A minibinder against a spirochaete Rrf2-family regulator

The surface covered by this binder lies on a BadM/Rrf2-family transcriptional regulator from Spirochaetales. It combines neighbouring helices, where nonpolar and charged side chains sit close together, with a C-terminal tail carrying aromatic and aliphatic residues. The binder is a helical protein of 94 residues. All structures and outcomes here come from computational prediction, and real binding may differ.

Target sequence: MKVSSRTQFGFQILCYLALRYGGAPVQGSELATVTGTTEKYIGQIMLTLRASPLVLSSRGAQGGYYLARHPASISLYETLLALEGELPQFEPLSGFASQEFLNNSLKVMQSLLTASLANPLKAHTLEDLVRQGQQASGFGDWVI

Starting binder sequence: SQEELKRRMDEILRKLQKGFKQMKKILKERRKKYKKKGKGEKYERKIREVDEIAEKGLRIYERYRKIRLSEESLEEFREELRRLQDDFYVVLLL

The two are predicted to dock like this:
């Protein structure tokens, strides 16, 4: 299973906006700087994130992007859905009613795959992702 | 008890200060490493910004030290310092 580069940048953007939550809106140029990509690409990703919406924007010299909700209220499940559109799914096979057991076995496998991805993501938030990333940064036991 | 709550408040501040010291150490090492490449001022600015954030943390601590603490106000204190922790990471990234 492969997560797109666009989705990976989307998670980085959301983490950065979480760090900035409650402050001034963040400009696209700043997002491009911290993620190492272009402002144009940031804009493309923002179309997706604003449509969900996980991100809002404001106009003007003091404008920019910000999270629509507190990071603790944003599940990783909804962030993945916003960026990828759907969880991995099996392609439908051309139907054979005489193959009911085999088709039901594929449905069981699809249900297991879906639950294995969705349940942990629903149990974790964008804030959890930020805190765990901070802990993994090697600053020891100081994360509060 | 008030004694217990104040001890927990002090522990939260101590954790933030420990992170501040570790981050400054890294920034000073980078300043030394990149000084010959003309990037010394970038890291000087980052060190000043970290110092400003740490001072803000002390001001927040002083505000809460003067009140009668509760579980609710201790959580509010923790949340204010957590925002400063996030600000430290923004300094690193920019």
């Amino acid at each position: 299973m492969k997560v797109s580069s666009r989705t990976q940048f989307g998670f980085q953007i959301l983490c950065y906006l979480a760090l900035r939550y409650g402050g001034a809106p963040v400009q696209g140029s700043e997002l491009a700087t911290v993620t190492g990509t272009t402002e144009k690409y940031i804009g493309q990703i923002m179309l997706t994130l604003r449509a969900s919406p996980l991100v809002l924007s404001s106009r003007g010299a003091q404008g920019g992007y910000y999270l629509a909700r507190h990071p603790a209220s944003i599940s990783l499940y909804e962030t993945l859905l916003a960026l990828e559109g759907e969880l991995p799914q099996f392609e439908p096979l051309s139907g054979f009613a005489s193959q009911e057991f085999l088709n039901n076995s594929l449905k069981v496998m699809q249900s297991l795959l879906t639950a294995s991805l969705a349940n942990p993501l629903k149990a974790h938030t964008l804030e959890d992702l930020v805190r765990q990333g901070q802990q993994a940064s090697g600053f020891g036991d100081w994360v509060i | 008890s008030q004694e217990e709550l104040k001890r927990r408040m002090d522990e939260i501040l101590r954790k933030l200060q420990k992170g501040f010291k570790q981050m400054k150490k890294i920034l000073k090492e980078r300043r030394k490493k990149y000084k010959k490449k003309g990037k010394g001022e970038k890291y000087e600015r980052k060190i000043r910004e970290v110092d400003e954030i740490a001072e803000k943390g002390l001001r927040i601590y002083e505000r809460y030290r003067k009140i009668r603490l509760s579980e609710e106000s201790l959580e509010e204190f923790r949340e204010e310092l957590r925002r400063l922790q996030d600000d430290f990471y923004v300094v690193l990234l920019l």

Initially, the binder's first helix lies along the target's tail, from Phe139 to Ile144. Its third helix runs from the target's Arg131 and Gln134, past Leu19, toward Tyr16 and Val34. Each mutant is made from, and compared with, the best design so far.

The mutant L93F/L94I is predicted to be severely damaging. In the starting design, binder Leu93 rests against target Tyr16 and Val34, and the terminal Leu94 against target Glu30 and Val34. The mutant has no reliable bound structure, so its contacts cannot be read. A rigid ring beside a β-branched side chain may fit this patch less well than two leucines.

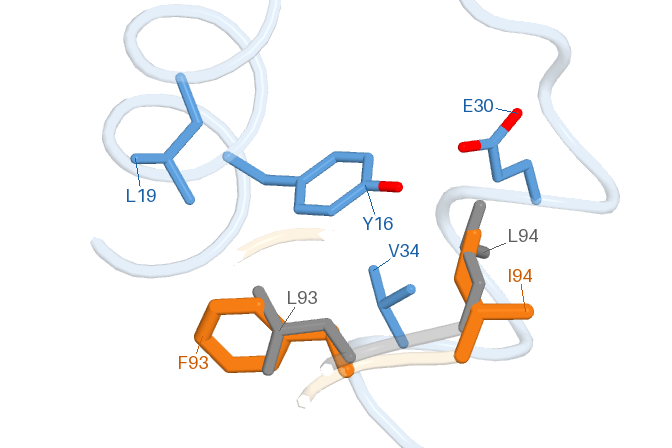
L93F/L94I near target Tyr16, Leu19, Glu30 and Val34, with old side chains in gray, new ones in orange and target residues in blue. The close-ups each come from a single predicted structure, whose polar contacts are dashed; the description keeps to bonds found in a majority of the models.

Y89M/V90I/L94M is predicted to be damaging. Binder Tyr89 touches target Leu19, Gln134, Phe139 and Trp142 and hydrogen-bonds to the Gln134 backbone; methionine keeps only the packing against Leu19 and Gln134. The binder's Ile90 also loses target Tyr16, and its Met94 loses target Val34. A flexible chain is probably a poor substitute for a ring among aromatic neighbours, although any of the replacements could contribute.

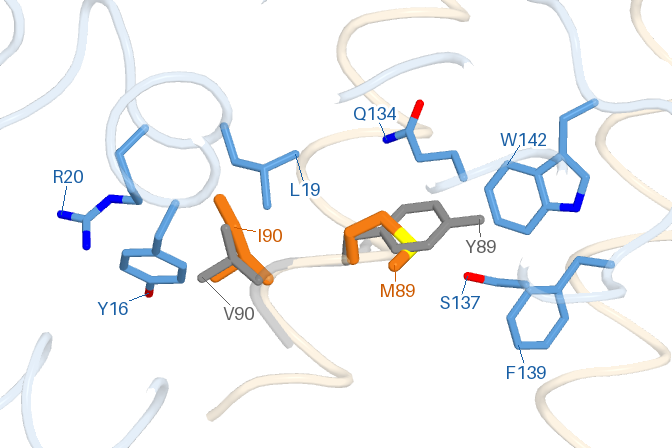
Y89M and V90I with target Tyr16, Leu19, Arg20, Gln134, Phe139 and Trp142.

For Q22E/V90I, the predicted effect is damaging. Glutamate at binder position 22, in the first helix, still lies against target Phe139, but places a charge beside a nonpolar ring. Binder Ile90 again keeps target Leu19 and Arg20 while losing Tyr16, and binder Lys15 again leaves target Ile144. The repetition suggests that even one extra carbon at position 90 alters how the binder sits.

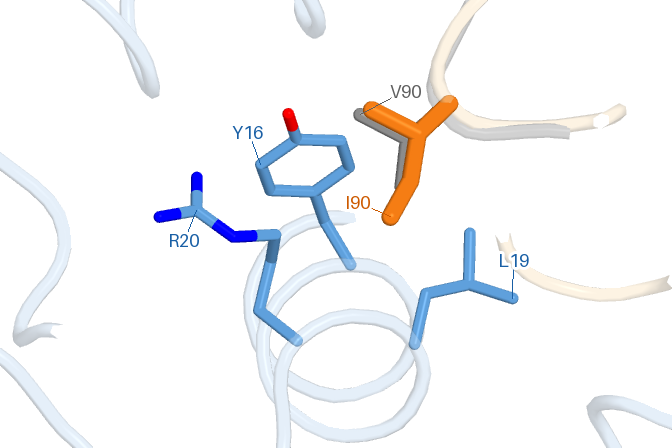
V90I beside target Tyr16, Leu19 and Arg20.

Combining D86M/V90Y/L93F is predicted to be very damaging. Binder Asp86 forms a salt bridge with target Arg131 and a hydrogen bond with target Gln134, and methionine is suited to neither. The other replacements put large rings where smaller side chains meet target Tyr16. Lost polar pairing and crowding are both plausible, but no dependable complex emerges to distinguish them.

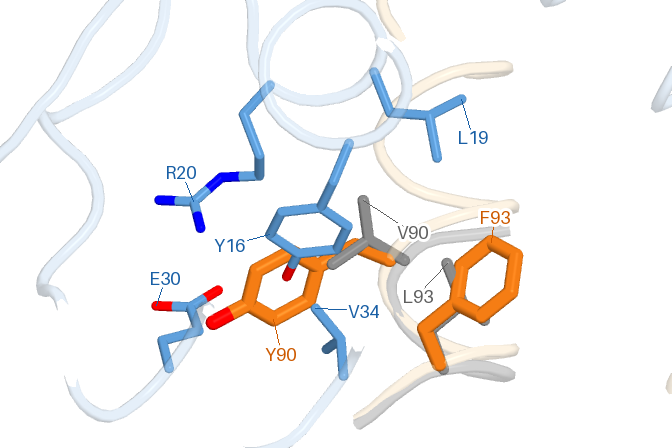
V90Y and L93F laid onto the earlier design's pose, near target Tyr16, Leu19, Arg20 and Val34.

K15Y/V90W/L92M is also predicted to be severely damaging. The original binder residues cover separate areas of the target: Lys15 meets Trp142 and Ile144, Val90 meets Tyr16, Leu19 and Arg20, and Leu92 meets Phe139. The mutant cannot be placed with confidence. Tryptophan may simply be too large for the space that valine occupies.

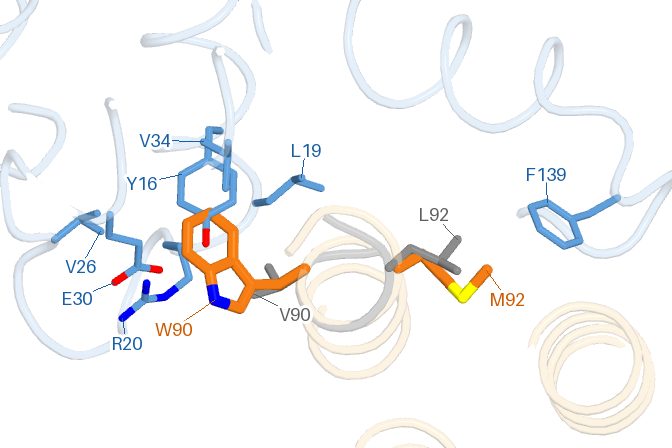
V90W and L92M superimposed on the earlier design's pose, with target Tyr16, Leu19, Arg20 and Phe139.

The pair Q22W/R82K is predicted to be damaging. Binder Trp22 adds target Trp142 to its contact with Phe139, but binder Ile26 loses Phe139 and binder Gln85 loses Trp142, so the larger ring may just displace other packing. In the third helix, lysine at position 82 gains a salt bridge to target Glu127 while giving up arginine's hydrogen bond to the backbone of target Ile144.

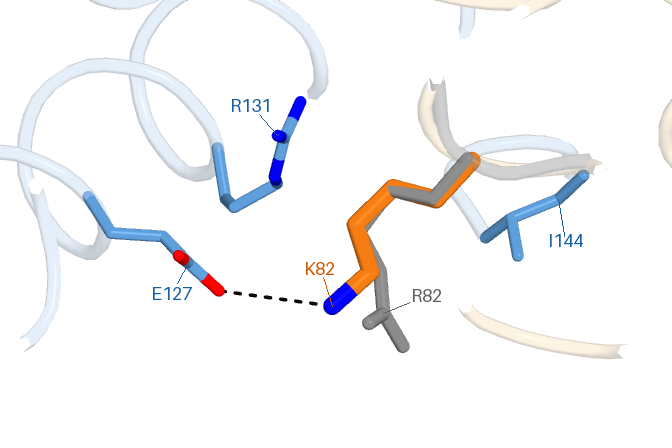
R82K among target Glu127, Arg131 and Ile144.

With D86T/Y89A, the prediction is strongly damaging. Alanine removes the binder ring that spans target Leu19, Phe139 and Trp142, and threonine removes the charge that pairs with target Arg131. No credible binding mode remains. Shrinking a side chain with so many neighbours probably leaves a hollow in the middle of the interface.

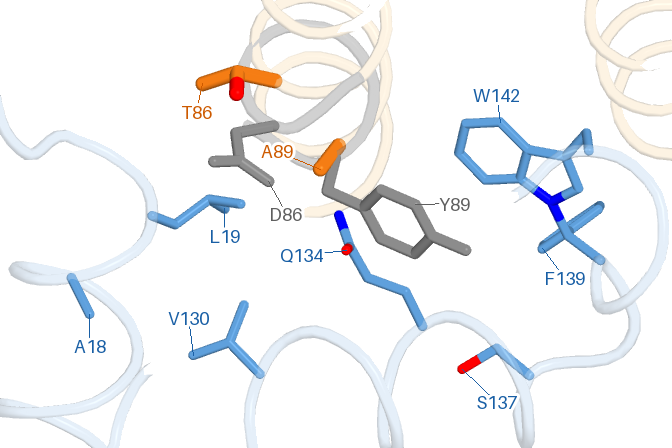
D86T/Y89A with target Leu19, Gln134, Phe139 and Trp142.

D86N/Y89F is predicted to be advantageous. Binder Phe89 retains tyrosine's packing against target Leu19, Gln134, Phe139 and Trp142, without the backbone hydrogen bond. Binder Asn86 keeps its contact with target Leu19 and its hydrogen bond to Gln134, without the salt bridge. Nearby, binder Arg82 trades its hydrogen bond to the target's Ile144 backbone for one to Gln134, and pairs with target Glu127. Both replacements preserve shape while reducing polarity, which may lower the cost of shedding water, though their effects cannot be separated. This becomes the best design so far.

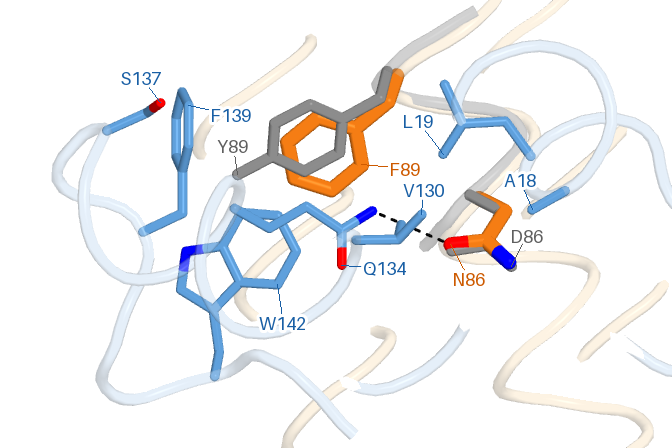
D86N/Y89F surrounded by target Leu19, Gln134, Phe139 and Trp142.

The mutant K6R/K25E is predicted to be damaging. Neither position, both in the binder's first helix, touches the target consistently before or after replacement. Nevertheless, binder Arg82 loses its links to target Glu127 and Gln134 and returns to the Ile144 backbone, while binder Gln22 leaves target Phe139. Any effect is presumably indirect, perhaps through the charge reversal at position 25.

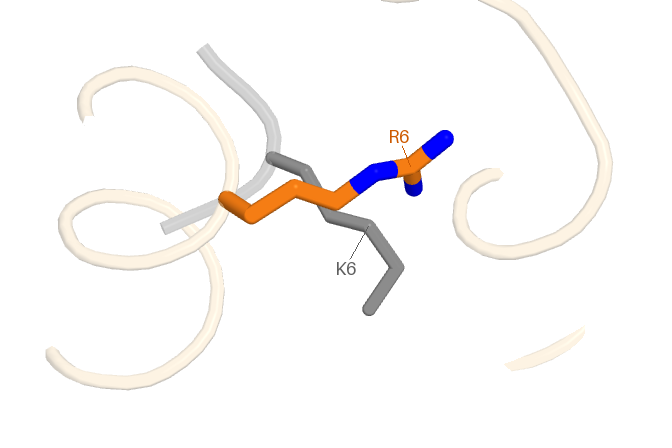
K6R, with no target residue close enough to be drawn.

Introducing L13Y/K28R/D87R is predicted to be advantageous. Positions 13 and 28 lie in the binder's first helix and position 87 in its third, and none makes a lasting contact with the target in either form. The contacts do not explain the gain, which might reflect the binder's own stability or its more positive charge. All three replacements are carried forward.

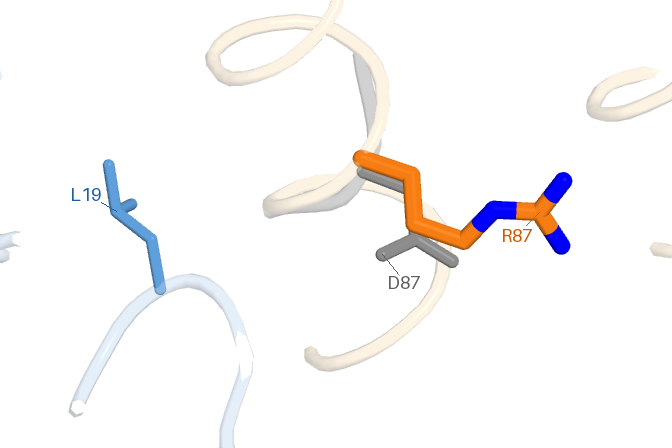
D87R with target Leu19.

R83G/L92A is predicted to be highly damaging. Binder Arg83 only grazes target Tyr21 and Gly22, and binder Leu92 only brushes target Phe139; the shorter replacements lose these contacts. Elsewhere, binder Met23 leaves target Trp142, Ile26 leaves target Phe139, and Glu79 loses its packing on target His70. Glycine tends to weaken helices, so the harm may come from loosening the third helix as well as from removing side chains.

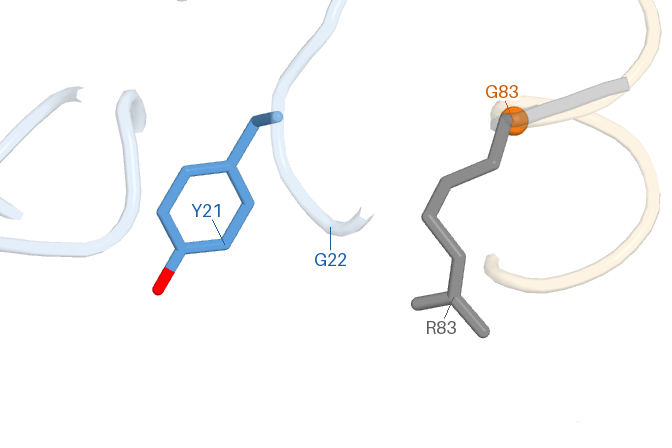
R83G beside target Tyr21 and Gly22.

The predicted result of M23K/L93V is severely damaging. Binder Lys23 keeps methionine's packing against target Phe139 and Trp142 and adds a hydrogen bond to the backbone of target Gly138, but it brings a charge into an aromatic patch. Valine at binder position 93 no longer reaches target Tyr16. Contacts along the tail also rearrange, and the added hydrogen bond evidently fails to compensate.

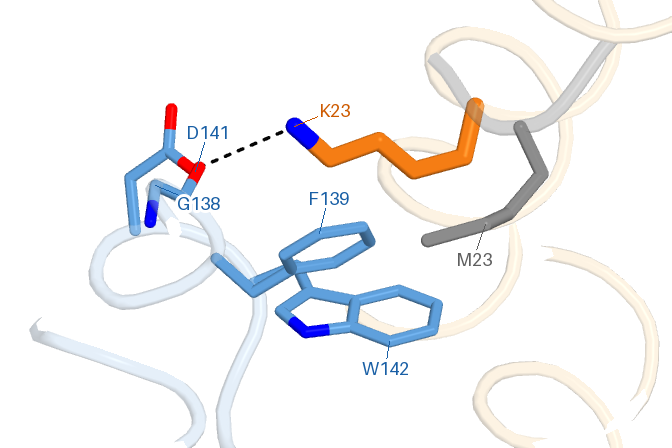
M23K near target Gly138, Phe139, Asp141 and Trp142.

K15F/R82A/V90E is predicted to be very damaging. Alanine cannot reproduce the links from binder Arg82 to target Glu127 and Gln134. Glutamate puts a charge where binder Val90 touches target Tyr16 and Arg20, and phenylalanine replaces the flexible binder lysine lying along target Trp142 and Ile144. The bound arrangement is too uncertain to show which matters most.

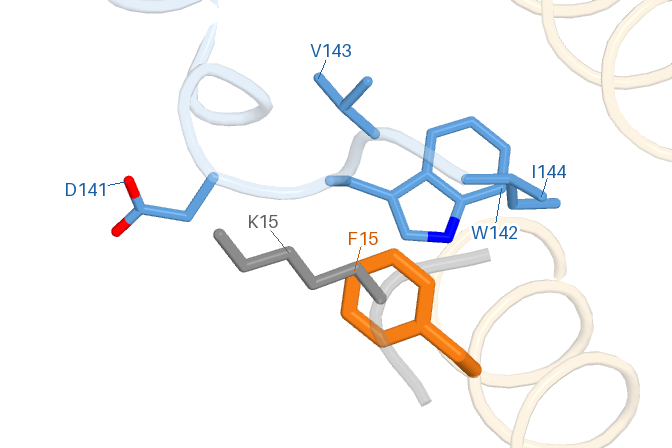
K15F alongside target Asp141, Trp142, Val143 and Ile144.

For E79G/L93F, the outcome is predicted to be strongly damaging. Glycine removes the hydrogen bond and packing between binder Glu79 and target His70, and may weaken the third helix. Binder Phe93 keeps target Tyr16 and adds Leu19, but its neighbours suffer: Val90 loses target Tyr16 and Leu94 loses target Val34. The ring seems to gain surface at their expense.

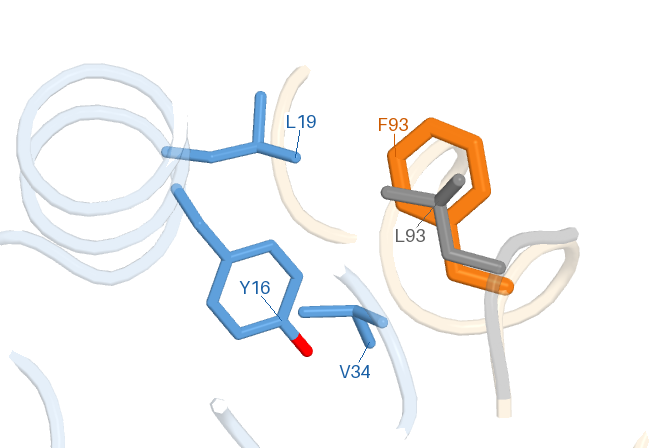
L93F with target Tyr16, Leu19 and Val34.

The combination I12Y/N86D/L93W is predicted to be severely damaging. Binder Tyr12 touches target Ile144, as isoleucine does. Aspartate at binder position 86 keeps asparagine's contacts without recovering the salt bridge to target Arg131, and binder Arg82 loses target Glu127. Binder Trp93 contacts target Leu19 instead of Tyr16, while binder Phe89 loses Leu19. Both the unpaired charge and the bulky ring are plausible causes.

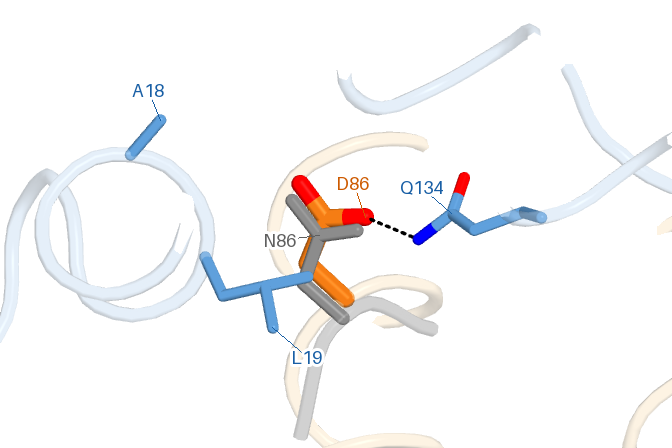
N86D next to target Ala18, Leu19 and Gln134.

L16E/R82K is predicted to be highly damaging. Binder Leu16 lightly touches target Ile144; glutamate packs against it, bringing a charge to a nonpolar side chain at the target's acidic C terminus. Binder Lys82 retains the salt bridge to target Glu127 but loses the hydrogen bond to Gln134 and the packing on Arg131. In both mutants containing it, this lysine lacks a hydrogen bond that arginine makes, suggesting that charge alone is insufficient here.

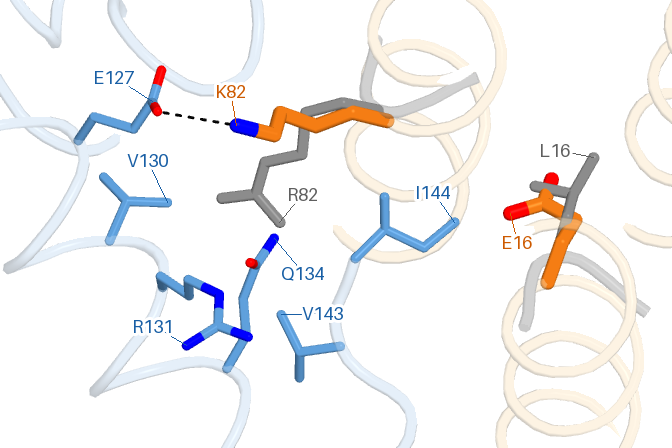
L16E/R82K with target Glu127, Arg131, Gln134 and Ile144.

With L16F/F89W/V90L, the predicted effect is very damaging. Binder Phe16 engages target Ile144, and binder Leu90 adds target Leu19 to valine's contacts. However, binder Trp89 loses target Leu19 and Trp142 while picking up Ser137, and binder Leu93 and Leu94 lose target Tyr16 and Glu30, respectively. The larger side chains may prevent the end of the third helix from settling against the target.

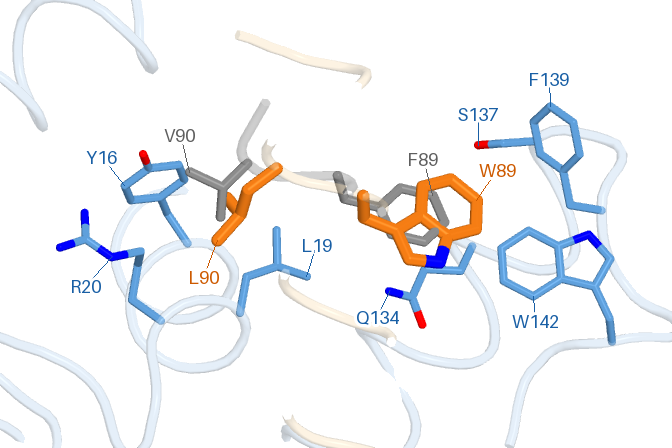
F89W and V90L among target Tyr16, Leu19, Arg20, Ser137, Phe139 and Trp142.

I47M/E80K is predicted to be advantageous. Neither position 47, in the binder's second helix, nor position 80, in its third, makes steady contact with the target before or after. Binder Arg83 gains a salt bridge to target Glu127 and binder Phe88 packs against target Trp142, while binder Met23 leaves the tail. Removing the negative charge one turn from Arg83 may free it to face the target, but this is an inference. Both replacements are kept.

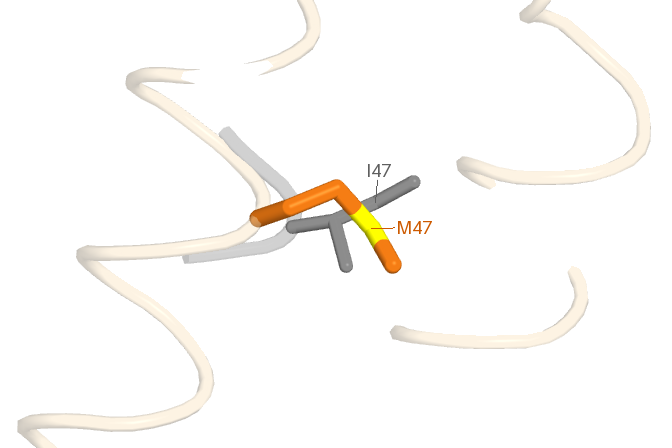
I47M, with no target residue near enough to be shown.

The best design overall carries L13Y/K28R/I47M/E80K/D86N/D87R/Y89F. It is predicted to be greatly advantageous relative to the start, and its interface is modelled with confidence.

Final binder sequence: SQEELKRRMDEIYRKLQKGFKQMKKILRERRKKYKKKGKGEKYERKMREVDEIAEKGLRIYERYRKIRLSEESLEEFREKLRRLQNRFFVVLLL

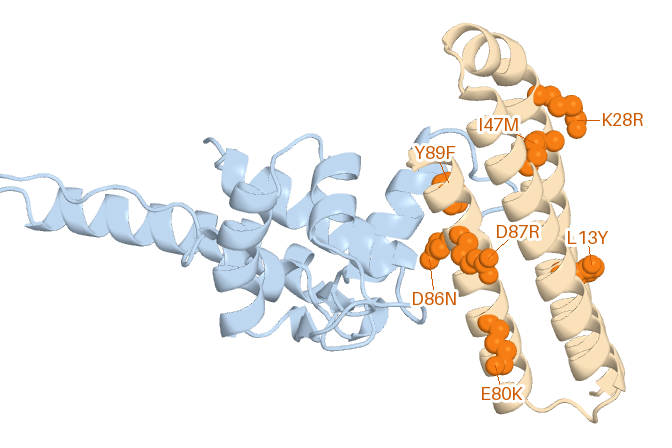
The final complex, with the target in pale blue, the binder in pale orange and side chains that differ from the start as orange spheres.

Since every mutant combines replacements, preferences at single positions remain inferences. At the centre, the predictions favor phenylalanine at binder position 89, spanning target Leu19, Gln134, Phe139 and Trp142, together with neutral asparagine at 86 bonded to target Gln134. Beside these they favor arginine at 82, linking target Glu127 and Gln134, with binder Arg83 also paired to Glu127 and binder Glu79 bonded to target His70. The target's tail is held by packing from binder Ile12, Lys15, Lys18, Gln22, Ile26 and Phe88, and by backbone hydrogen bonds from binder Gln85.

The patch formed by target Tyr16, Arg20, Glu30 and Val34 appears to want modest aliphatic side chains: valine at binder position 90 and leucine at 93 and 94. The predictions disfavor enlarging position 90, moving position 93 away from leucine in either direction of size, introducing glycine into the third helix, and placing new charges against the tail's nonpolar residues. They favor side chains that fit alongside their neighbours over ones that merely add contacts.